An arginine, set in a loop just after a glycine and a serine, was the most distinctive residue at this site on the target, a carrier domain-containing protein from Pirellulaceae.

Target sequence: MNSSEKITEIFAAVFQDLNDERPEEQQLEFDASTPLVGSRSSLDSIEMVTLLVNLETSLSESFGRPIRLSDEKAMSETRSPFKNIATLVAFATKVVETSNDD

Starting nanobody: EVQLLESGGGLVQPGGSLRLSCAASGRTGPFDDMAWFRQAPGKERELVSEINDLGSANYADSVKGRFTISRDNSKNTLYLQMNSLKPEDTAVYYCNAEEIPGLQATQYWGQGTLVTVSS

All structures and binding changes here were predicted by computer, and none was observed experimentally. Each mutant carried one swap in the binder and was compared with the baseline, meaning the best design up to that point.

## Mutant 1: Leu103

Predicted binding verdict for isoleucine in place of Leu103 in CDR3: worsened. The swap moved a side-chain branch closer to the backbone, but neither design docked reliably, so contacts could not explain the drop.

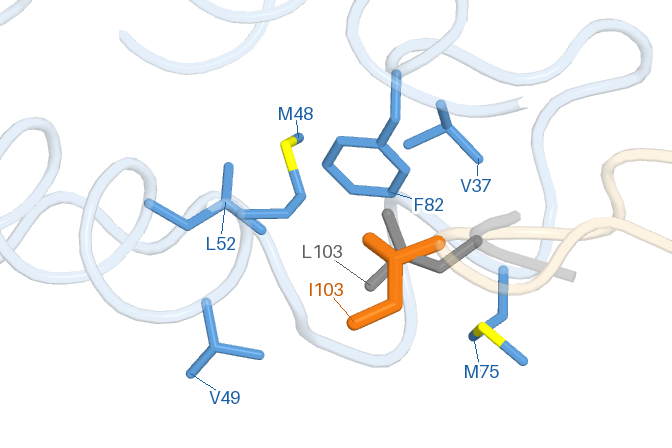
Isoleucine (orange) in place of the binder's Leu103 (gray), with target residues including Met48, Met75 and Phe82 in blue. Dashes in these pictures mark polar contacts in a single prediction; the discussion ignores those that don't recur across predictions.

## Mutant 2: Glu98

What was modeled here was tryptophan in place of Glu98 in CDR3, and it appeared to impair binding. An acid became a bulky aromatic, though with no trustworthy pose for either design the cause stayed unclear.

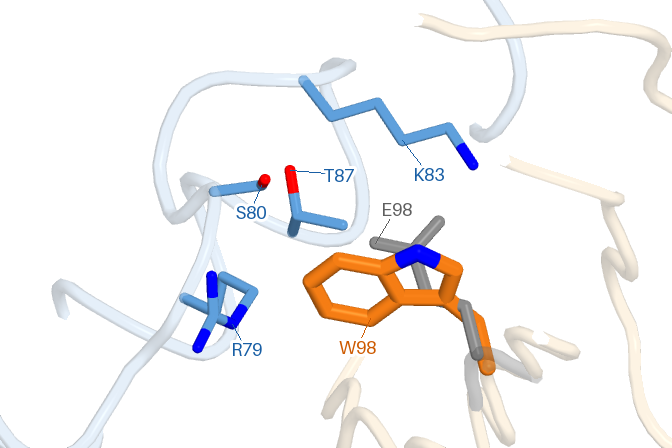
Tryptophan in place of Glu98, with the old binder laid onto the new pose, beside target Arg79, Ser80 and Lys83.

## Mutant 3: Ile100

Predicted binding with glutamine in place of Ile100 trailed that of the baseline. This CDR3 position may have preferred a hydrophobic side chain, but the binder's placement was still too uncertain to tell.

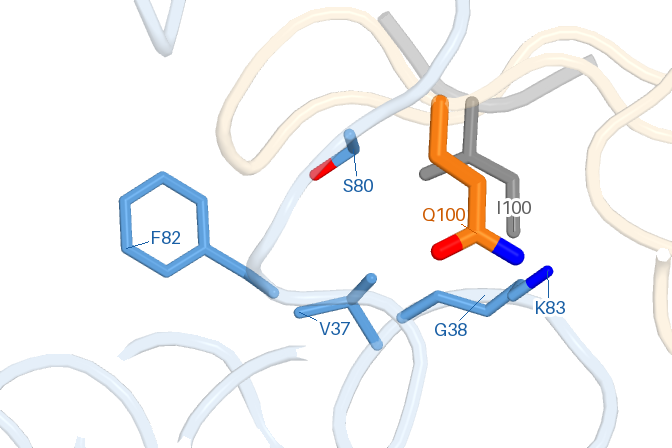
Glutamine in place of Ile100, with target Val37, Ser80 and Lys83.

## Mutant 4: Pro101

Threonine in place of Pro101 probably improved binding, and the predicted gain was large. The binder now took up a credible pose, with Thr101 resting against target Ser76. Proline restricts the backbone, so removing it may have let CDR3 fit the surface. This mutant became the baseline.

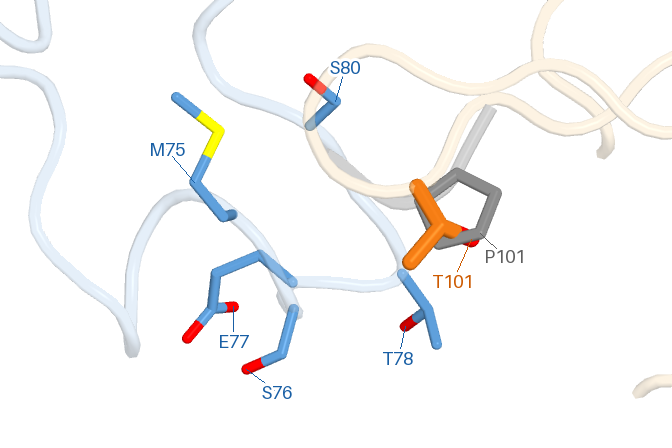
Threonine in place of Pro101, with target Met75, Ser76 and Glu77.

## Mutant 5: Ser56

The computed verdict on arginine in place of Ser56 in CDR2 was weaker binding. Serine had made no consistent contact, and arginine only grazed target Ser33. Elsewhere, binder Asn96 gained a hydrogen bond to target Arg40, but binder Asp33 lost its packing and salt bridge there, and binder Glu98 stopped packing against target Ser39. Those losses likely outweighed the gain.

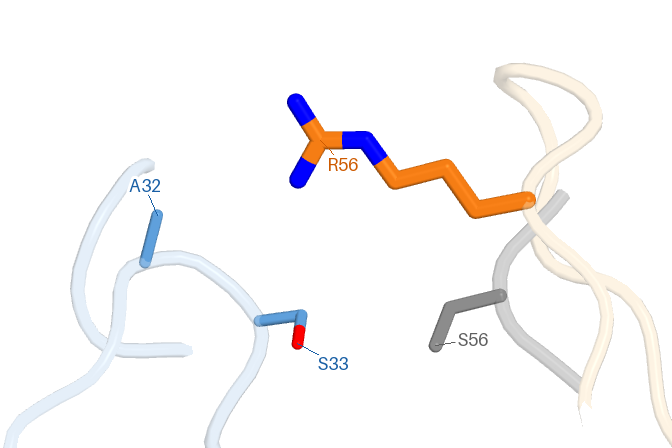
Arginine in place of Ser56, with target Ala32 and Ser33.

## Mutant 6: Ile100

When methionine in place of Ile100 was modeled, binding appeared essentially unaffected. Methionine kept the packing against target Val37 and Lys83 and the backbone hydrogen bond to target Ser80, which apparently sufficed. Packing against Ser80 went, as did binder Asp33's packing and salt bridge with target Arg40. The baseline stayed as it was.

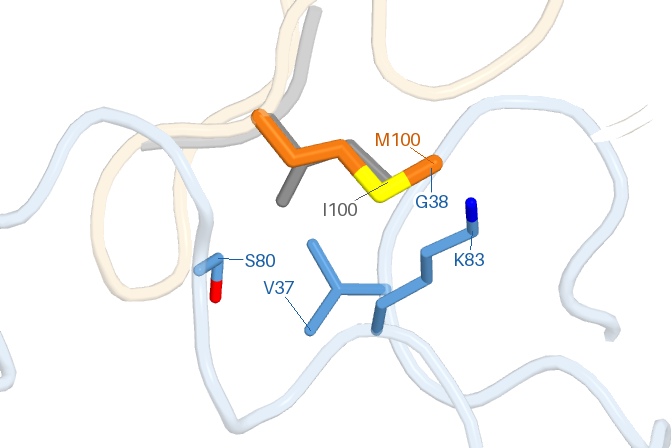
Methionine in place of Ile100, with target Val37, Ser80 and Lys83.

## Mutant 7: Asn52

Predicted binding with leucine in place of Asn52 in CDR2 surpassed that of the baseline. Asparagine had merely brushed target Arg40 and Lys83, whereas leucine settled against Arg40. Arginine has a nonpolar stretch below its charged tip, which plausibly suited a hydrophobic neighbor. Leu52 was carried forward with Thr101.

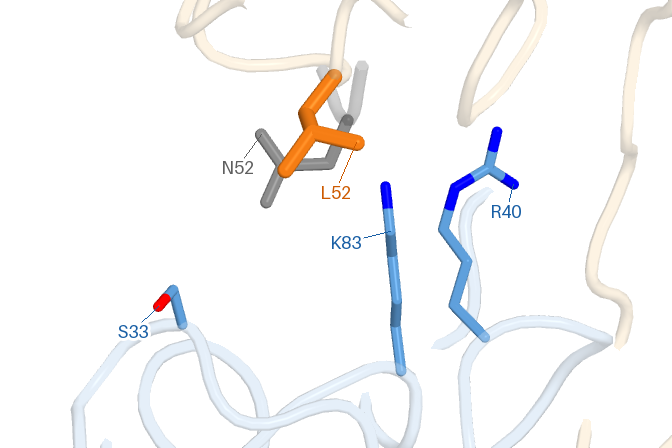
Leucine in place of Asn52, with target Ser33, Arg40 and Lys83.

## Mutant 8: Ile100

Phenylalanine in place of Ile100 was predicted to improve binding. Like methionine, it lay against target Val37 and Lys83 and kept the backbone bond to target Ser80 without packing there, so its broad, rigid ring may have made the difference.

Elsewhere, binder Gln107 met target Ser39, and binder Arg27 came near the like charge of target Arg79. Binder Asp32 lost packing with target Arg79 and a backbone hydrogen bond to Lys83, while binder Asp33 lost packing with target Arg40. Phe100 joined the baseline.

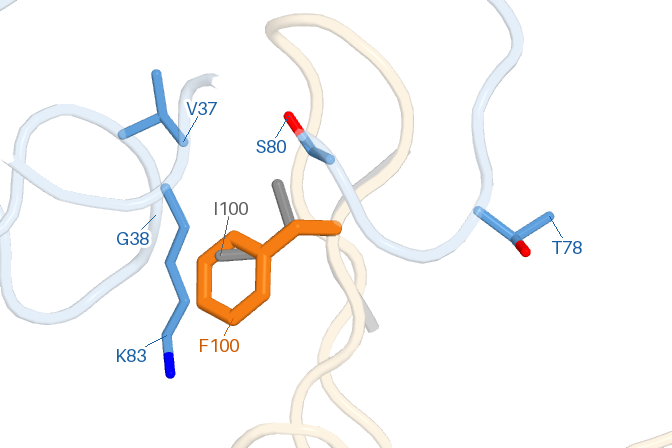
Phenylalanine in place of Ile100, with target Val37, Ser80 and Lys83.

## Mutant 9: Ala105

Predicted binding verdict for asparagine in place of Ala105 in CDR3: much worse. Alanine had skimmed target Gly38, and the larger asparagine pressed against it. Binder Asp32, Glu50 and Asp53 gained contacts, but Phe100 and Gly102 lost their backbone bonds to target Ser80 and Glu77, and binder Thr101 left target Ser76. The extra bulk may have levered CDR3 out of position.

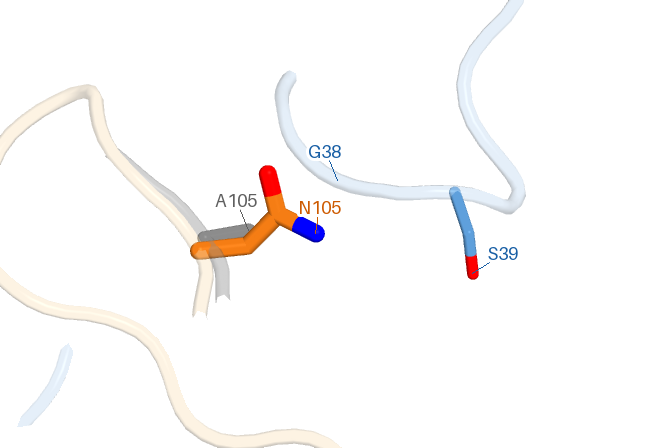
Asparagine in place of Ala105, with target Gly38 and Ser39.

## Mutant 10: Glu99

The swap modeled here was histidine in place of Glu99 in CDR3, and it appeared to weaken binding. Glutamate had no lasting target partner, while histidine hydrogen-bonded to the backbone of target Thr78. Binder Asp53 also gained packing against target Lys83, and binder Arg27 moved clear of target Arg79. However, binder Pro30 and Phe100 lost their backbone hydrogen bonds to target Arg79 and Ser80, which perhaps mattered more.

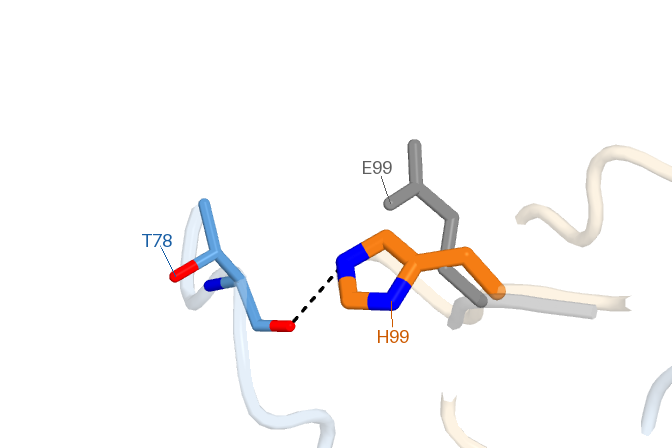
Histidine in place of Glu99, with target Thr78.

## Mutant 11: Phe100

Computed binding with aspartate in place of Phe100 fell far behind that of the baseline. The ring had covered target Val37 and Lys83, and the mutant had no dependable pose at all. Even with a lysine nearby, this spot seemed to need nonpolar surface more than an opposite charge.

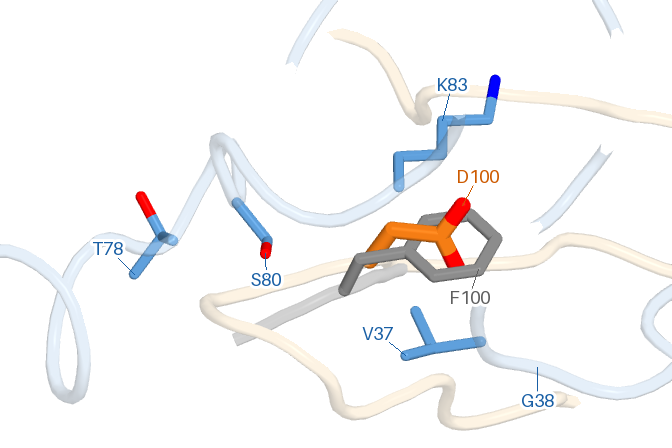
Aspartate in place of Phe100, laid onto the earlier design's pose, with target Val37, Ser80 and Lys83.

## Mutant 12: Leu52

Isoleucine in place of Leu52 probably made little difference to binding, going by the prediction. Both isomers leaned on target Arg40, suggesting that hydrophobic bulk mattered more than branching. Leucine stayed in the baseline.

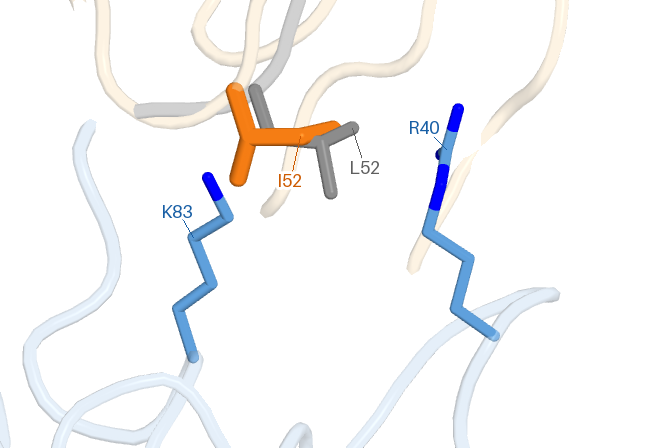
Isoleucine in place of Leu52, with target Arg40 and Lys83.

## Mutant 13: Glu98

The computed verdict on methionine in place of Glu98 was far weaker binding. Glutamate had nestled against target Gly38 and Ser39, hydrogen-bonded to that serine's backbone and side chain, and formed a salt bridge with target Arg40. Methionine offered similar reach without the carboxylate, which likely explained why no reliable pose remained.

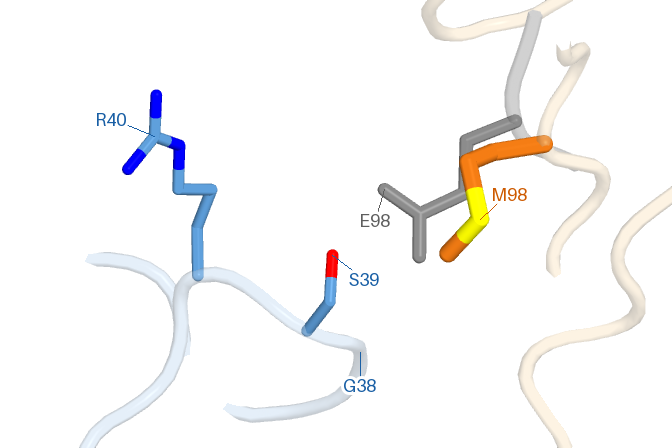
Methionine in place of Glu98, with target Gly38, Ser39 and Arg40.

## Mutant 14: Asp32

Modeling serine in place of Asp32 in CDR1 left binding about the same. A salt bridge to target Arg79 gave way to glancing contacts with Arg79 and Lys83, so that bridge seemed dispensable. The baseline kept aspartate.

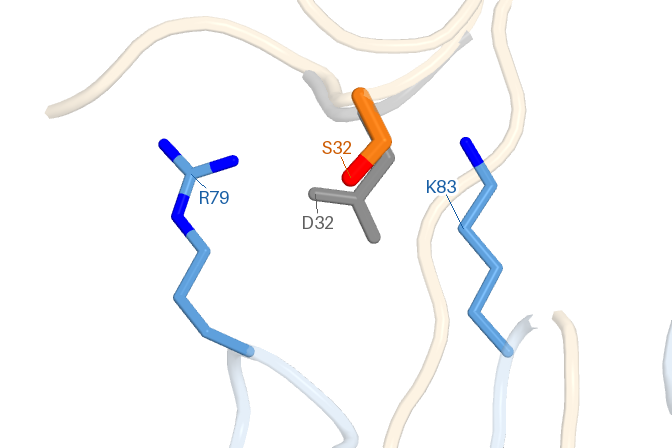
Serine in place of Asp32, with target Arg79 and Lys83.

## Mutant 15: Asp32

Predicted binding with glycine in place of Asp32 trailed that of the baseline. Glycine scarcely reached target Lys83 and lost the bridge to target Arg79, but serine had lost that bridge harmlessly. Here binder Leu52 also came off target Arg40, so glycine's flexibility may have unsettled the neighboring loop.

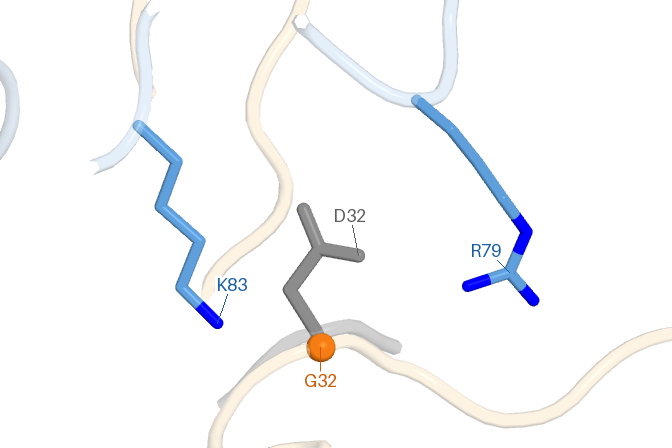
Glycine in place of Asp32, with target Arg79 and Lys83.

## Mutant 16: Glu98

Threonine in place of Glu98 was predicted to impair binding severely. Short and uncharged, it held none of glutamate's contacts, and binder Leu52 lost its packing against target Arg40. Binder Leu103 picked up target Val37, and binder Gln107 traded packing for a hydrogen bond at target Ser39, apparently too little to compensate.

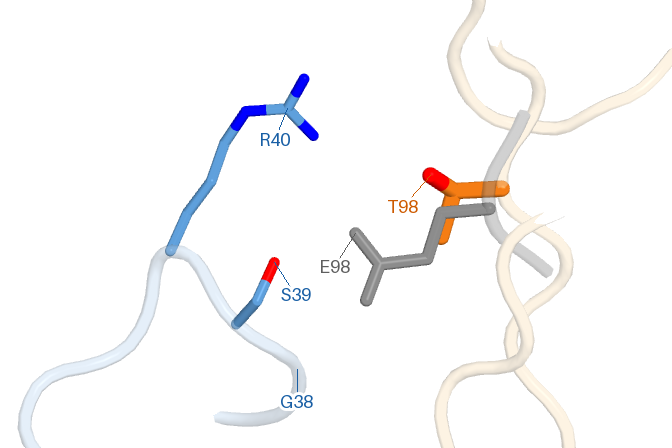
Threonine in place of Glu98, with target Gly38, Ser39 and Arg40.

## Mutant 17: Glu98

Predicted binding verdict for aspartate in place of Glu98: far worse. Aspartate kept the charge but made no stable target contact, presumably because it was one carbon too short. Target Arg40 also lost its salt bridge to binder Asp33 and its packing with Leu52, and binder Gln107 came away from target Ser39.

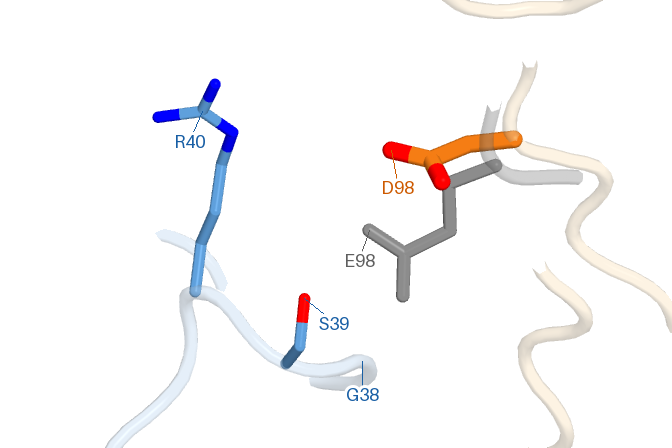
Aspartate in place of Glu98, with target Gly38, Ser39 and Arg40.

## What the predictions favored

The best design was mutant 8, combining threonine in place of Pro101, leucine in place of Asn52 and phenylalanine in place of Ile100. Its predicted binding was far better than the starting design's, with moderate confidence in the modeled interface.

Final sequence: EVQLLESGGGLVQPGGSLRLSCAASGRTGPFDDMAWFRQAPGKERELVSEILDLGSANYADSVKGRFTISRDNSKNTLYLQMNSLKPEDTAVYYCNAEEFTGLQATQYWGQGTLVTVSS

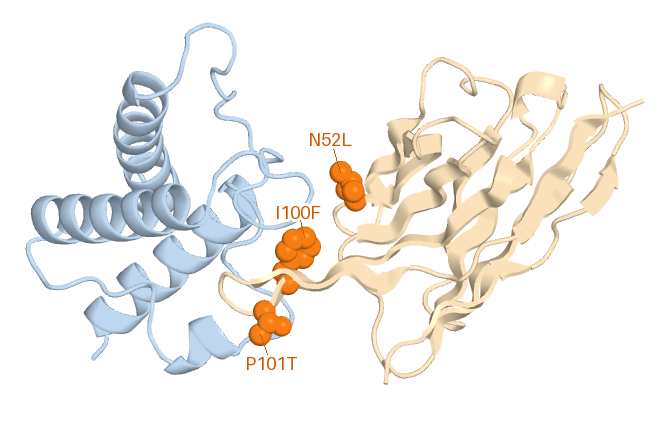
The whole final complex, with the target pale blue, the binder pale orange and the side chains that differ from the start as orange spheres.

Along the target's Gly38 to Arg40 loop, the predictions favored glutamate at binder position 98, apparently for both charge and reach. They also favored leucine or isoleucine at binder position 52, against target Arg40. Binder Asp33, Glu50 and Asp53 supplied further salt bridges to target Arg40 or Lys83, and binder Leu103 covered target Met48, Met75 and Phe82, although those three acids were never swapped.

In CDR3, they favored a hydrophobic residue at 100, preferably phenylalanine, against target Val37 and Lys83, along with threonine over proline at 101 and a small alanine at 105. They argued against replacing Glu98, putting glycine at 32 or arginine at 56, and gaining side-chain contacts at the expense of CDR3's backbone hydrogen bonds to the target.